# Side-chain swaps in a nanobody against a DUF6894 protein

The target is a DUF6894 domain-containing protein from Methylobacterium.

Target sequence: MGARRYRFHCTDGRDAVFDLSGRLVQRERDLRGFAEQAARALMRGGDAHDAWVGWAVDVYDPLGRRRMTLPFADVPREGR

Starting nanobody, numbered sequentially rather than by an antibody scheme: QVQLQESGGGLVQPGGSLRLSCAASGDFDSISFTGWYRQAPGHQRELVAVKASGGRTDYTESVKGRFTISRDNARKMVYLQMNSLKPEDTAVYYCNADKYRRYISDDDEYNYWGQGTQVTVSS

Folding the sequences together gives this model.
């Protein structure tokens, strides 16, 4: 199975930060790492730890079907 | 449950405009995201435009500045205004609605699609 373009949208169900560029991902098992990356990018810009309550990364395949959801609360902090 | 039906596609010359409509029935008020995808022959379906219920929108790079997504909750409609059309915009356009749940159950449909409307841009 070749690489497919997945999109990593971040949302709390009301607000969203969309990822229309997406990423080519070779294997579905790699999706979590990319989702963690997306969440960390947003949280680096925030000033309060509780600003992201209820936020998650929703990962969509090229057909627009949701393949996984990763809550920001479940994302390990970067490197630390 | 939500049902979606697109309309407004057709044949148009380069530089022309079309407005796609997507009529929703059912529980449209619970929809968190609305969007438009397109699929050209021999290509995978691609995301074109998306709108969150909170108001944020985004567009794929090739349509920015030319296409505008909008949502009318009172009429249960989603629209795609397409201006300055190019031959590369030729595709079947699909309306999409996503009912936000953090975790999807087996028996629930949370991602809904229309049957598509053909847009052809040709001189």
């Amino acid at each position: 199975m070749g690489a497919r373009r997945y999109r990593f949208h971040c949302t709390d169900g009301r607000d969203a930060v969309f990822d229309l560029s997406g990423r080519l991902v070779q294997r579905e098992r790699d999706l979590r790492g990319f989702a963690e990356q997306a969440a960390r990018a947003l949280m680096r810009g925030g000033d309060a730890h509780d600003a992201w309550v209820g936020w998650a990364v929703d990962v969509y395949d090229p057909l627009g079907r949701r393949r996984m959801t990763l809550p920001f609360a479940d994302v390990p902090r970067e490197g630390r | 449950q939500v049902q979606l039906q697109e309309s407004g596609g057709g044949l148009v010359q380069p530089g022309g405009s079309l407005r796609l409509s997507c009529a929703a029935s059912g529980d449209f008020d619970s929809i968190s995201f609305t969007g438009w995808y397109r699929q050209a022959p021999g290509h995978q379906r691609e995301l074109v435009a998306v709108k969150a219920s909170g108001g944020r929108t985004d567009y794929t790079e090739s349509v920015k500045g030319r296409f505008t997504i909008s949502r009318d909750n009172a009429r249960k409609m989603v629209y795609l205004q397409m201006n300055s059309l190019k031959p590369e915009d030729t595709a079947v356009y699909y309306c999409n609605a996503d009912k936000y749940r953090r975790y999807i159950s087996d028996d629930d449909e949370y991602n809904y699609w229309g049957q598509g409307t053909q847009v052809t841009v040709s001189s």

All structures and binding effects here are computed rather than measured, and may be mistaken.

## 1. Ala52Trp + Asp58Leu + Asn111Trp

This mutant scores far below the starting design, which remains the incumbent. Originally, Ala52 and Asp58 in the binder's CDR2 rest against target Phe18, Asp58 also reaches target Leu20, and Asn111 in CDR3 grazes target Gly64. The mutant cannot be placed reliably on the target. The bulky tryptophans may not fit, but no single swap can be blamed.

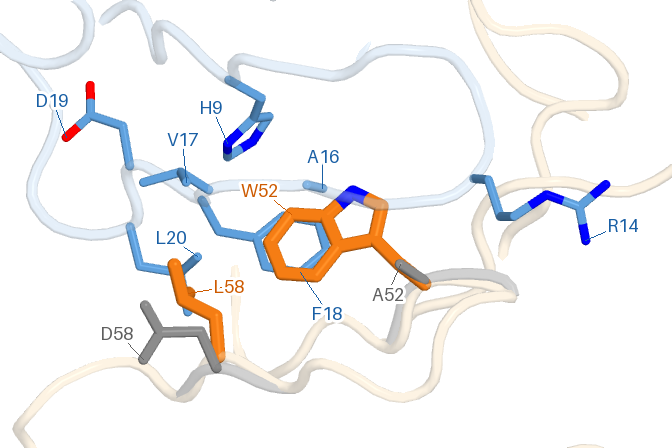
Ala52Trp + Asp58Leu laid onto the earlier pose near target Phe18 and Leu20, with old side chains gray, new ones orange and target residues blue. In every panel, a dashed line is a polar contact in that particular model; a bond that most other predictions lack is treated as absent in the text.

## 2. Val50Ala + Asp58Tyr + Tyr100Asp

Predicted binding is reduced, so the starting design stays. In CDR2, Tyr58 preserves the contacts with target Phe18 and Leu20, but the smaller Ala50 no longer reaches Leu20. In CDR3, Asp100 only skims target Gly13, where tyrosine lay against both Thr11 and Gly13. Thinner packing is a plausible cause.

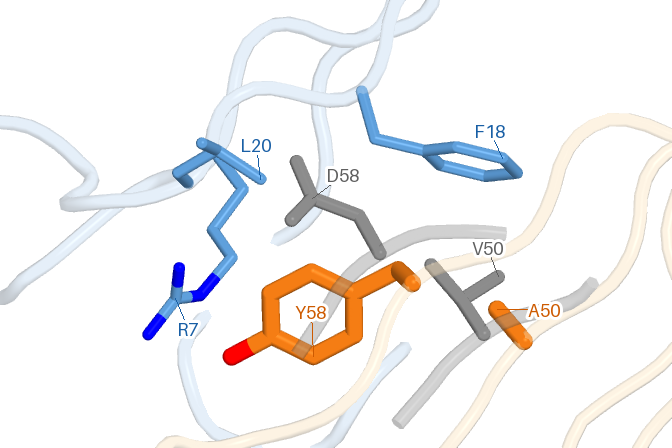
Asp58Tyr + Val50Ala with target Arg7, Phe18 and Leu20.

## 3. Tyr100Arg

The modelled interface improves, and this mutant becomes the incumbent. Arg100 itself only brushes target Gly13 and Arg14, giving up the tyrosine's packing, and hydrogen bonds from binder Ser32, Arg101 and Arg102 disappear. However, Phe33 in CDR1 now extends its contacts to target His9 and Tyr60. The benefit may therefore be indirect, with the swap letting another residue settle more fully.

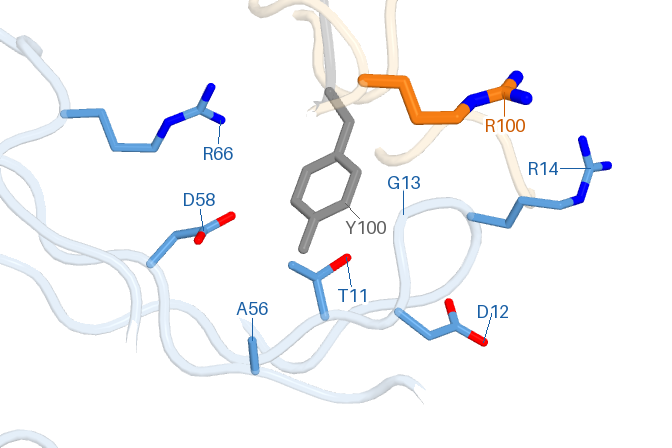
Tyr100Arg with target Thr11, Gly13, Arg14 and Asp58.

## 4. Arg56Lys + Arg102Phe

Predicted affinity is higher, and both swaps are carried forward. Lys56 in CDR2 retains the arginine's salt bridge to target Asp15 but drops its hydrogen bond to the Ala16 backbone. CDR3 position 102 has no lasting contact before or after. Binder framework residue Arg45 gains a hydrogen bond to the backbone of target Leu63, though the contacts offer no clear explanation for the gain.

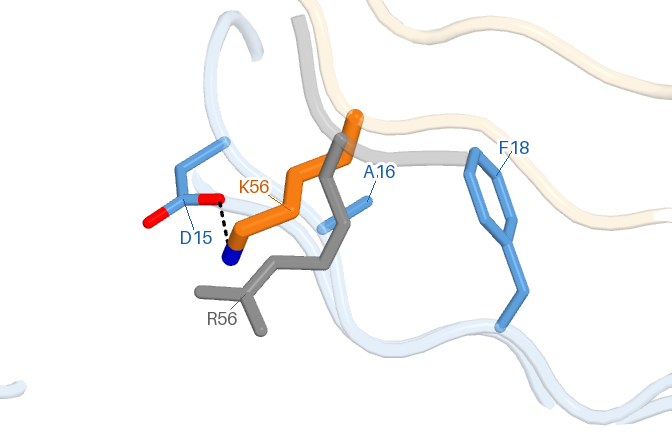
Arg56Lys with target Asp15, Ala16 and Phe18.

## 5. Asp58Met + Tyr59Lys + Asp106Glu

Predicted binding is essentially unchanged, and the incumbent stays. Met58 keeps the contacts with target Phe18 and Leu20 and adds Arg7, while binder Leu47 loses Leu20. Position 59 still only grazes Leu20, and CDR3 position 106 loses its faint touch on target Met68 and Thr69. Binder position 58 apparently does not require a negative charge.

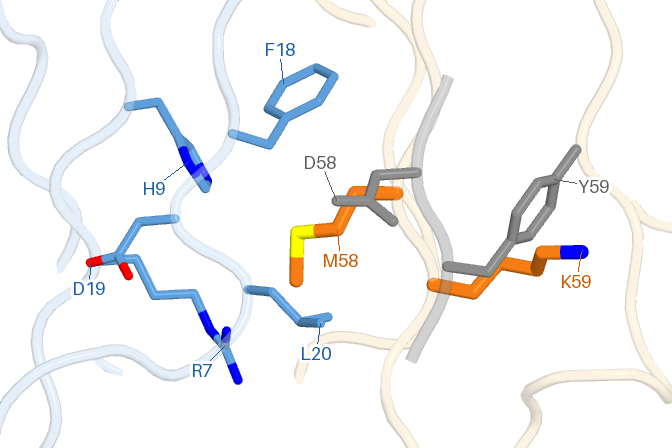
Asp58Met + Tyr59Lys with target Arg7, Phe18 and Leu20.

## 6. Ser32Asn + Thr34Val + Asn111Gln

This mutant is expected to be a stronger binder and takes over as the incumbent. In CDR1, Asn32 still lies against target Gly13 and adds a hydrogen bond to Thr11, while position 34 stays out of contact.

In CDR3, Asn111 only skimmed target Gly64 and Arg65. Glutamine, one methylene longer, hydrogen-bonds to the Gly64 and Arg66 backbone and nestles against Arg65 and Arg66. Neighbouring binder Tyr110 now packs against Arg66 and bonds to its backbone too, although binder Arg45 loses its bond. Longer amides seem to suit these sites, but the three swaps share the credit.

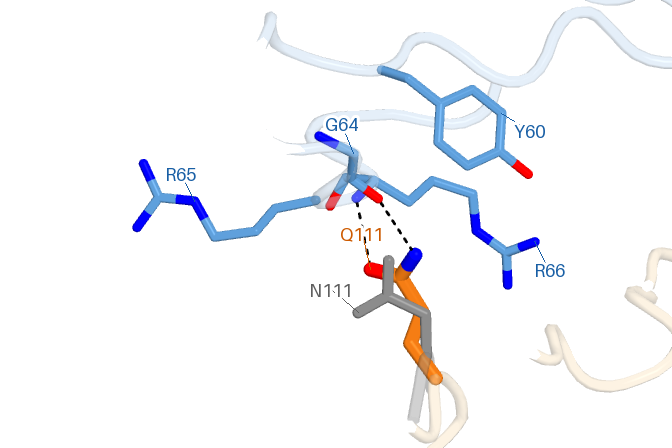
Asn111Gln with target Gly64, Arg65 and Arg66.

## 7. Asp58Gly + Asp98Tyr

The mutant scores below the incumbent and is set aside. Without a side chain, binder position 58 hardly meets target Phe18 and Leu20. In CDR3, Asp98 had a hydrogen bond to target Tyr60 and a salt bridge to Arg66. Tyr98 packs against both and hydrogen-bonds to Arg66, but cannot supply the charge pair. Either loss could matter, and a new salt bridge from binder Arg100 to target Asp58 does not make up the difference.

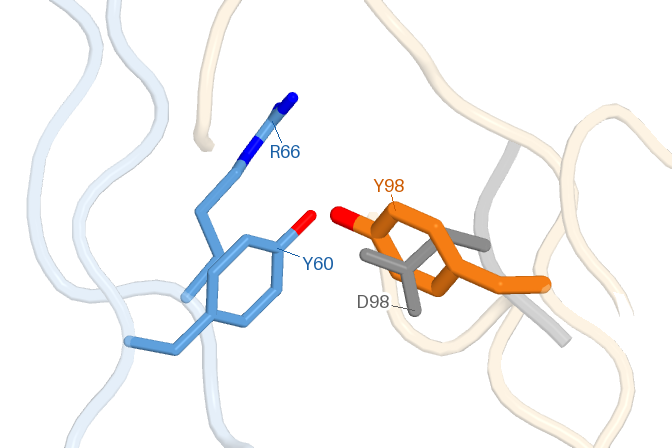
Asp98Tyr with target Tyr60 and Arg66.

## 8. Phe33Leu + Lys56His + Tyr110Asn

Predicted affinity is lower, leaving the incumbent in place. Binder Phe33 spanned target His9, Thr11, Ala16, Phe18 and Tyr60, whereas leucine reaches only Phe18, suggesting that this surface favors a broad ring. His56, shorter than lysine and mostly neutral, forfeits the salt bridge to target Asp15. Asn110 hydrogen-bonds to target Arg66 but lacks the tyrosine's packing. Each swap gives something up.

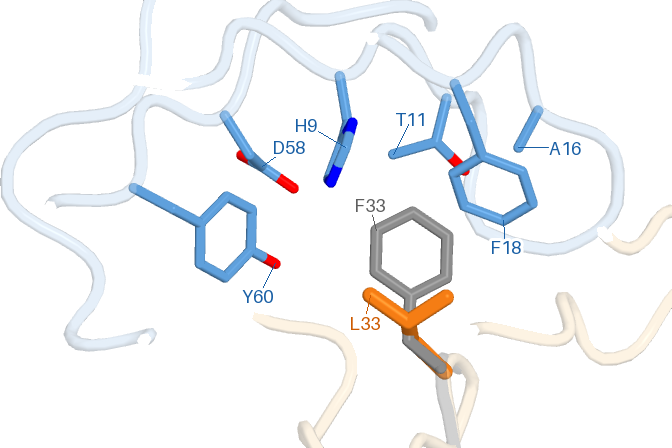
Phe33Leu with target His9, Thr11, Ala16, Phe18 and Tyr60.

## 9. Asp98Glu

The mutant scores level with the incumbent, which is retained. Glu98 reproduces the aspartate's hydrogen bond and packing with target Tyr60 and its salt bridge to Arg66. Binder Arg100 pairs with target Asp58 but also approaches the like-charged Arg66, and binder Phe33 loses some contact. Position 98 seems to tolerate extra length when the carboxylate is preserved.

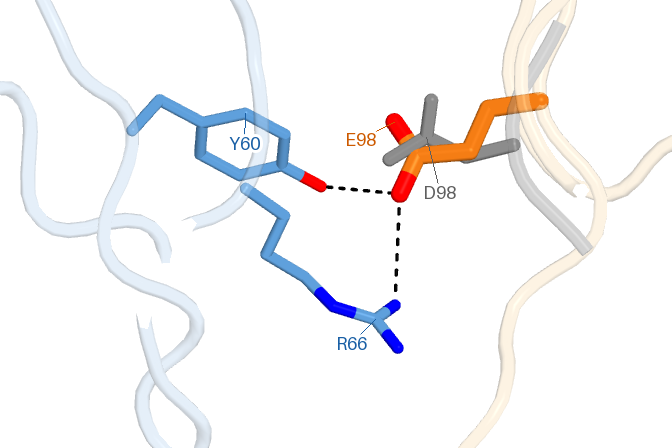
Asp98Glu with target Tyr60 and Arg66.

## 10. Ser53Leu + Gln111Lys

The modelled interface deteriorates sharply, and neither swap is kept. In the incumbent, CDR2 Ser53 hydrogen-bonds to the backbone of target Gly13, and Gln111 to that of Gly64 and Arg66. No dependable binding arrangement emerges for the mutant. Leucine has no hydroxyl, and lysine would bring positive charge beside target Arg65 and Arg66, so either could be responsible.

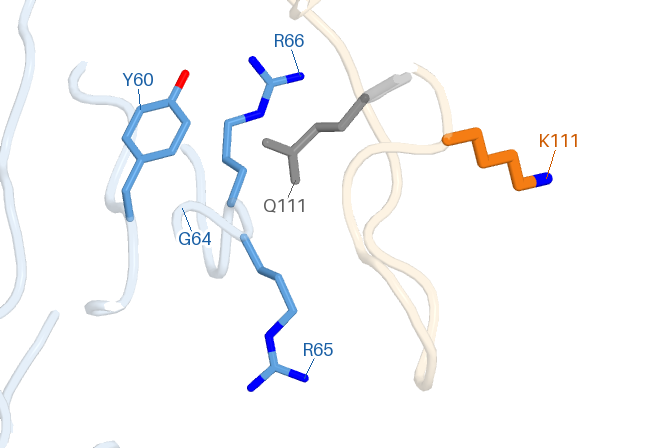
Gln111Lys laid onto the earlier pose near target Gly64, Arg65 and Arg66.

## 11. Asp98Asn

This mutant is expected to be a much weaker binder, so the incumbent stands. Asparagine is nearly the same shape as aspartate but uncharged, and it holds neither target Tyr60 nor Arg66. The nanobody shifts, with its Phe33 leaving target His9 and Thr11. Since glutamate was tolerated, this single swap points to the negative charge as an anchor for the pose.

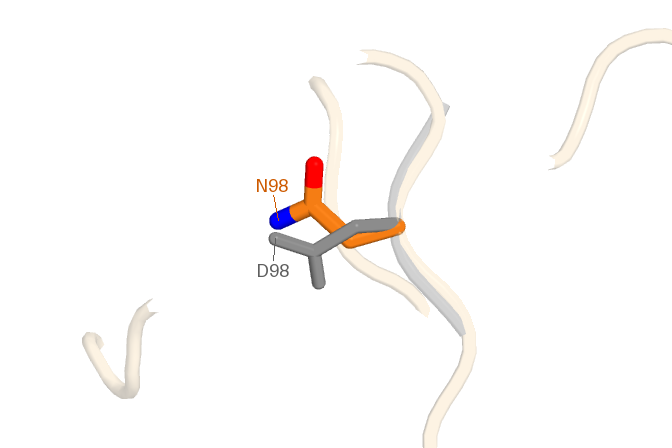
Asp98Asn, with the old binder laid onto the new pose and no target residue near enough to draw.

## 12. Asp98Tyr + Ile104Leu

Predicted binding is greatly reduced, and the mutant is dropped. Tyr98 lies against target Tyr60 and hydrogen-bonds to Arg66, but the salt bridge is gone. In CDR3, Leu104 settles against target Arg66, Arg67 and Met68, where isoleucine only grazed Arg66. Binder Asn32 also loses its bond to target Thr11. The added packing apparently cannot offset these losses.

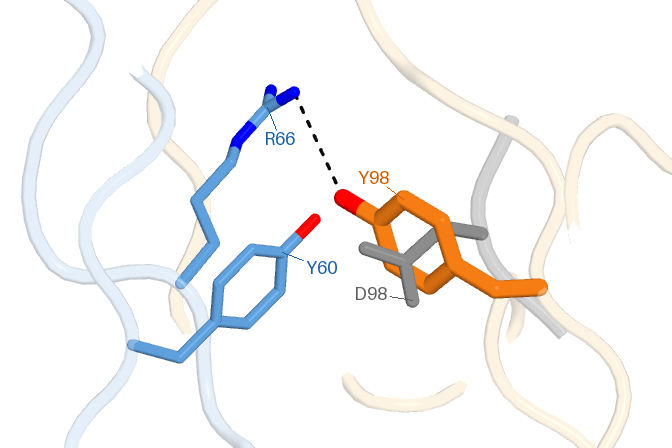
Asp98Tyr with target Tyr60 and Arg66.

## 13. Val50Ser + Tyr59Gln + Tyr110Arg

This combination scores far below the incumbent and is discarded. Binder Val50 rested on target Phe18, Tyr59 brushed Leu20, and Tyr110 held Arg66. The mutant adopts a different pose in which none of the replacements keeps a stable contact. Serine may be too polar for Phe18, and arginine may be repelled by Arg66, but the effects cannot be separated.

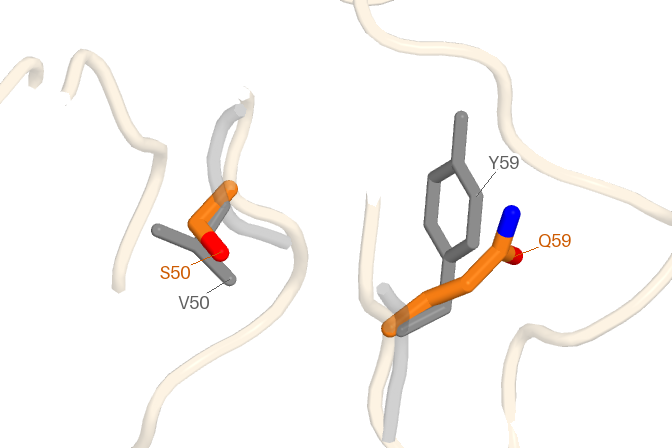
Val50Ser + Tyr59Gln, with the old binder laid onto the new pose and no target residue near enough to draw.

## 14. Asp98His + Lys99Leu

Predicted affinity is much lower, and the incumbent carries on. His98 still leans on target Tyr60 but makes neither the hydrogen bond to it nor the salt bridge to Arg66. Binder position 99 only skims Arg66 with either side chain, while binder Phe33 loses target Thr11 and Ala16. The missing carboxylate is again the likeliest cause.

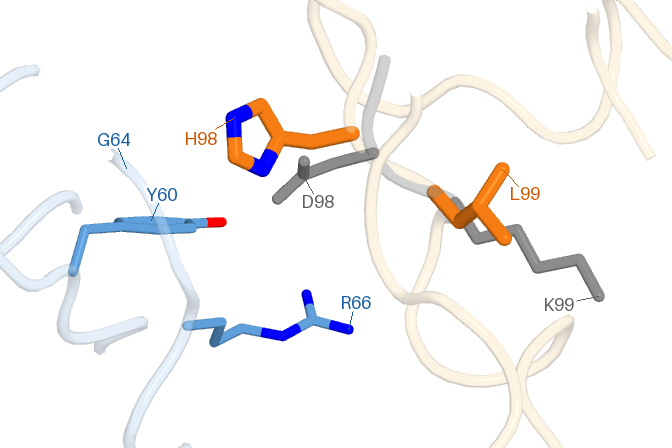
Asp98His + Lys99Leu with target Tyr60, Gly64 and Arg66.

## 15. Ser53Trp + Tyr59Ile + Tyr110Asp

The modelled interface deteriorates markedly, so these swaps go no further. Trp53 trades serine's hydrogen bond to the target Gly13 backbone for packing against Arg14, and position 59 remains marginal beside target Leu20. Asp110 might seem a natural partner for target Arg66, yet it scarcely reaches it, losing the tyrosine's packing and backbone bond. Opposite charge alone does not guarantee a salt bridge.

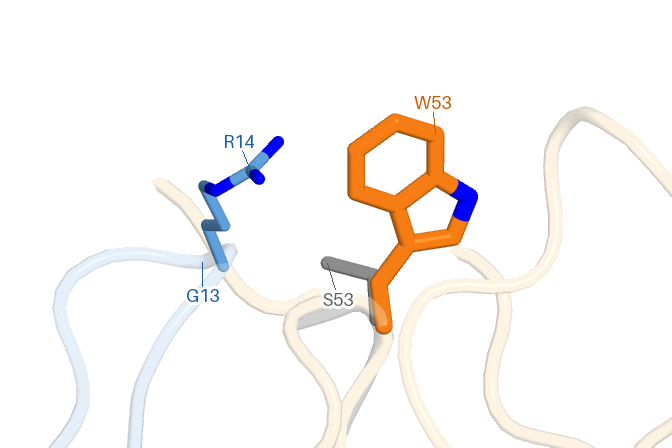
Ser53Trp with target Gly13 and Arg14.

## 16. Phe33Tyr + Ser53Asp + Lys56Leu

Predicted binding is heavily reduced, and the incumbent is kept. Tyr33 adds a hydrogen bond to target Asp58 but loses His9 and Ala16. Asp53 forms a salt bridge with target Arg14 in place of the Gly13 backbone bond, while Leu56 cannot pair with target Asp15. Binder Tyr110 also loses its bond to target Arg66. The new polar contacts seem worth less than those they displace.

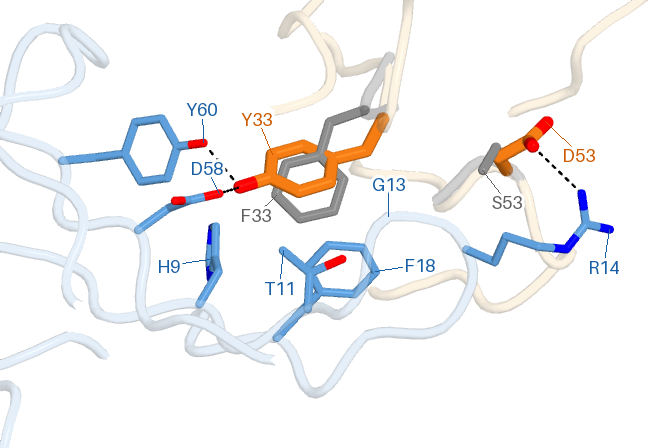
Phe33Tyr + Ser53Asp with target His9, Thr11, Arg14, Phe18 and Asp58.

## 17. Asp98Asn + Arg101Tyr

The mutant is expected to bind far more weakly and is not adopted. Asn98 again lets go of target Tyr60 and Arg66, and the nanobody shifts. In CDR3, Tyr101 lies against target Arg66, whereas arginine lay against Thr69. The result resembles Asp98Asn alone, so the added ring does not appear to compensate for the lost charge.

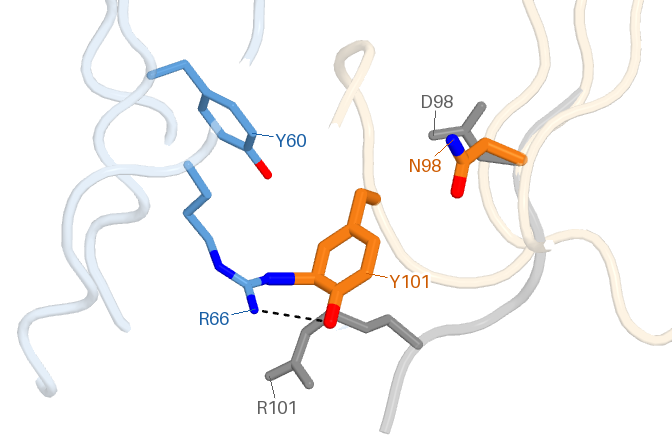
Arg101Tyr + Asp98Asn, with the old binder laid onto the new pose, near target Tyr60 and Arg66.

## 18. Ala52Asn

Predicted affinity falls steeply, and alanine is retained. Asn52 keeps the contact with target Phe18 and even adds a hydrogen bond to the Arg14 backbone. However, binder Asn32 loses its hold on target Thr11 and Gly13, and Phe33 loses target His9. A larger, polar residue here may unseat CDR1, costing more than the new bond provides.

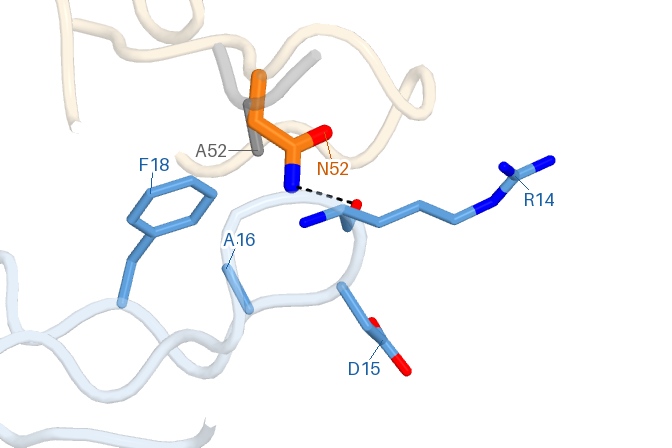
Ala52Asn with target Arg14, Asp15, Ala16 and Phe18.

## 19. Asp58Val + Tyr110Glu

This mutant scores well below the incumbent, a large drop that rules out keeping it. Binder Asp58 lay against target Phe18 and Leu20, and Tyr110 against Arg66, but the mutant's placement is too uncertain to read new contacts. Branched valine may fit poorly where methionine was accepted, or the lost ring may be to blame.

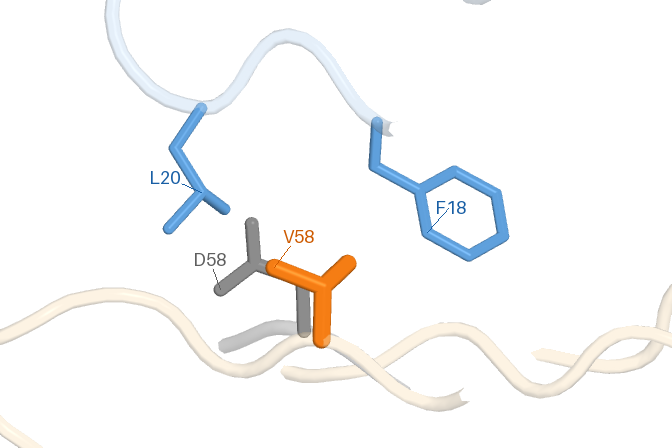
Asp58Val with target Phe18 and Leu20.

## What this target wants from a binder

The best design is mutant 6, carrying Ser32Asn + Thr34Val + Arg56Lys + Tyr100Arg + Arg102Phe + Asn111Gln. It scores far above the starting nanobody, and its interface is predicted with confidence.

Final sequence: QVQLQESGGGLVQPGGSLRLSCAASGDFDSINFVGWYRQAPGHQRELVAVKASGGKTDYTESVKGRFTISRDNARKMVYLQMNSLKPEDTAVYYCNADKRRFYISDDDEYQYWGQGTQVTVSS

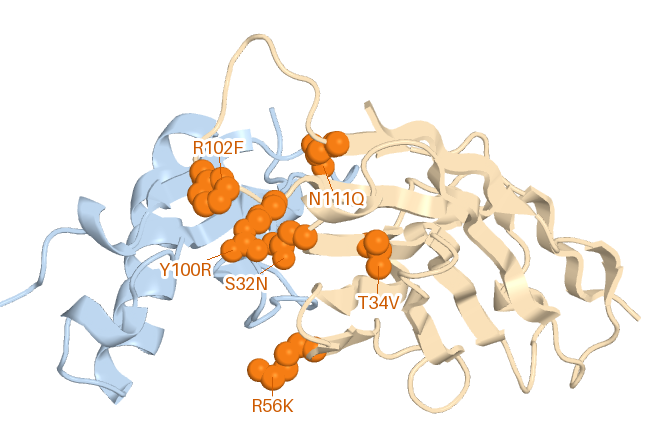
The whole final complex, with the target pale blue, the binder pale orange and side chains that differ from the start as orange spheres.

The predictions favor a carboxylate at binder position 98, either aspartate or glutamate, facing target Tyr60 and Arg66. Every mutant with a neutral residue there scores lower. Nearby, they favor Tyr110 and Gln111, which combine packing with hydrogen bonds to the target backbone at Gly64 and Arg66.

On the target's strands, the preferred arrangement has binder Phe33 spanning His9, Thr11, Phe18 and Tyr60, with compact, nonpolar Val50 and Ala52 against Phe18. Binder position 58 appears to accept aspartate or methionine over target Phe18 and Leu20.

Along the target loop from Gly13 to Asp15, the models favor polar Asn32 and Ser53 and a positive residue at binder position 56. Arginine beats tyrosine at binder position 100 despite making little contact itself.

The predictions argue most directly against neutralizing position 98 or putting asparagine at 52. Replacing binder Phe33, Ser53 or Tyr110 also looks risky, though those swaps appear only in combinations. A new contact is best judged alongside the existing ones it disturbs.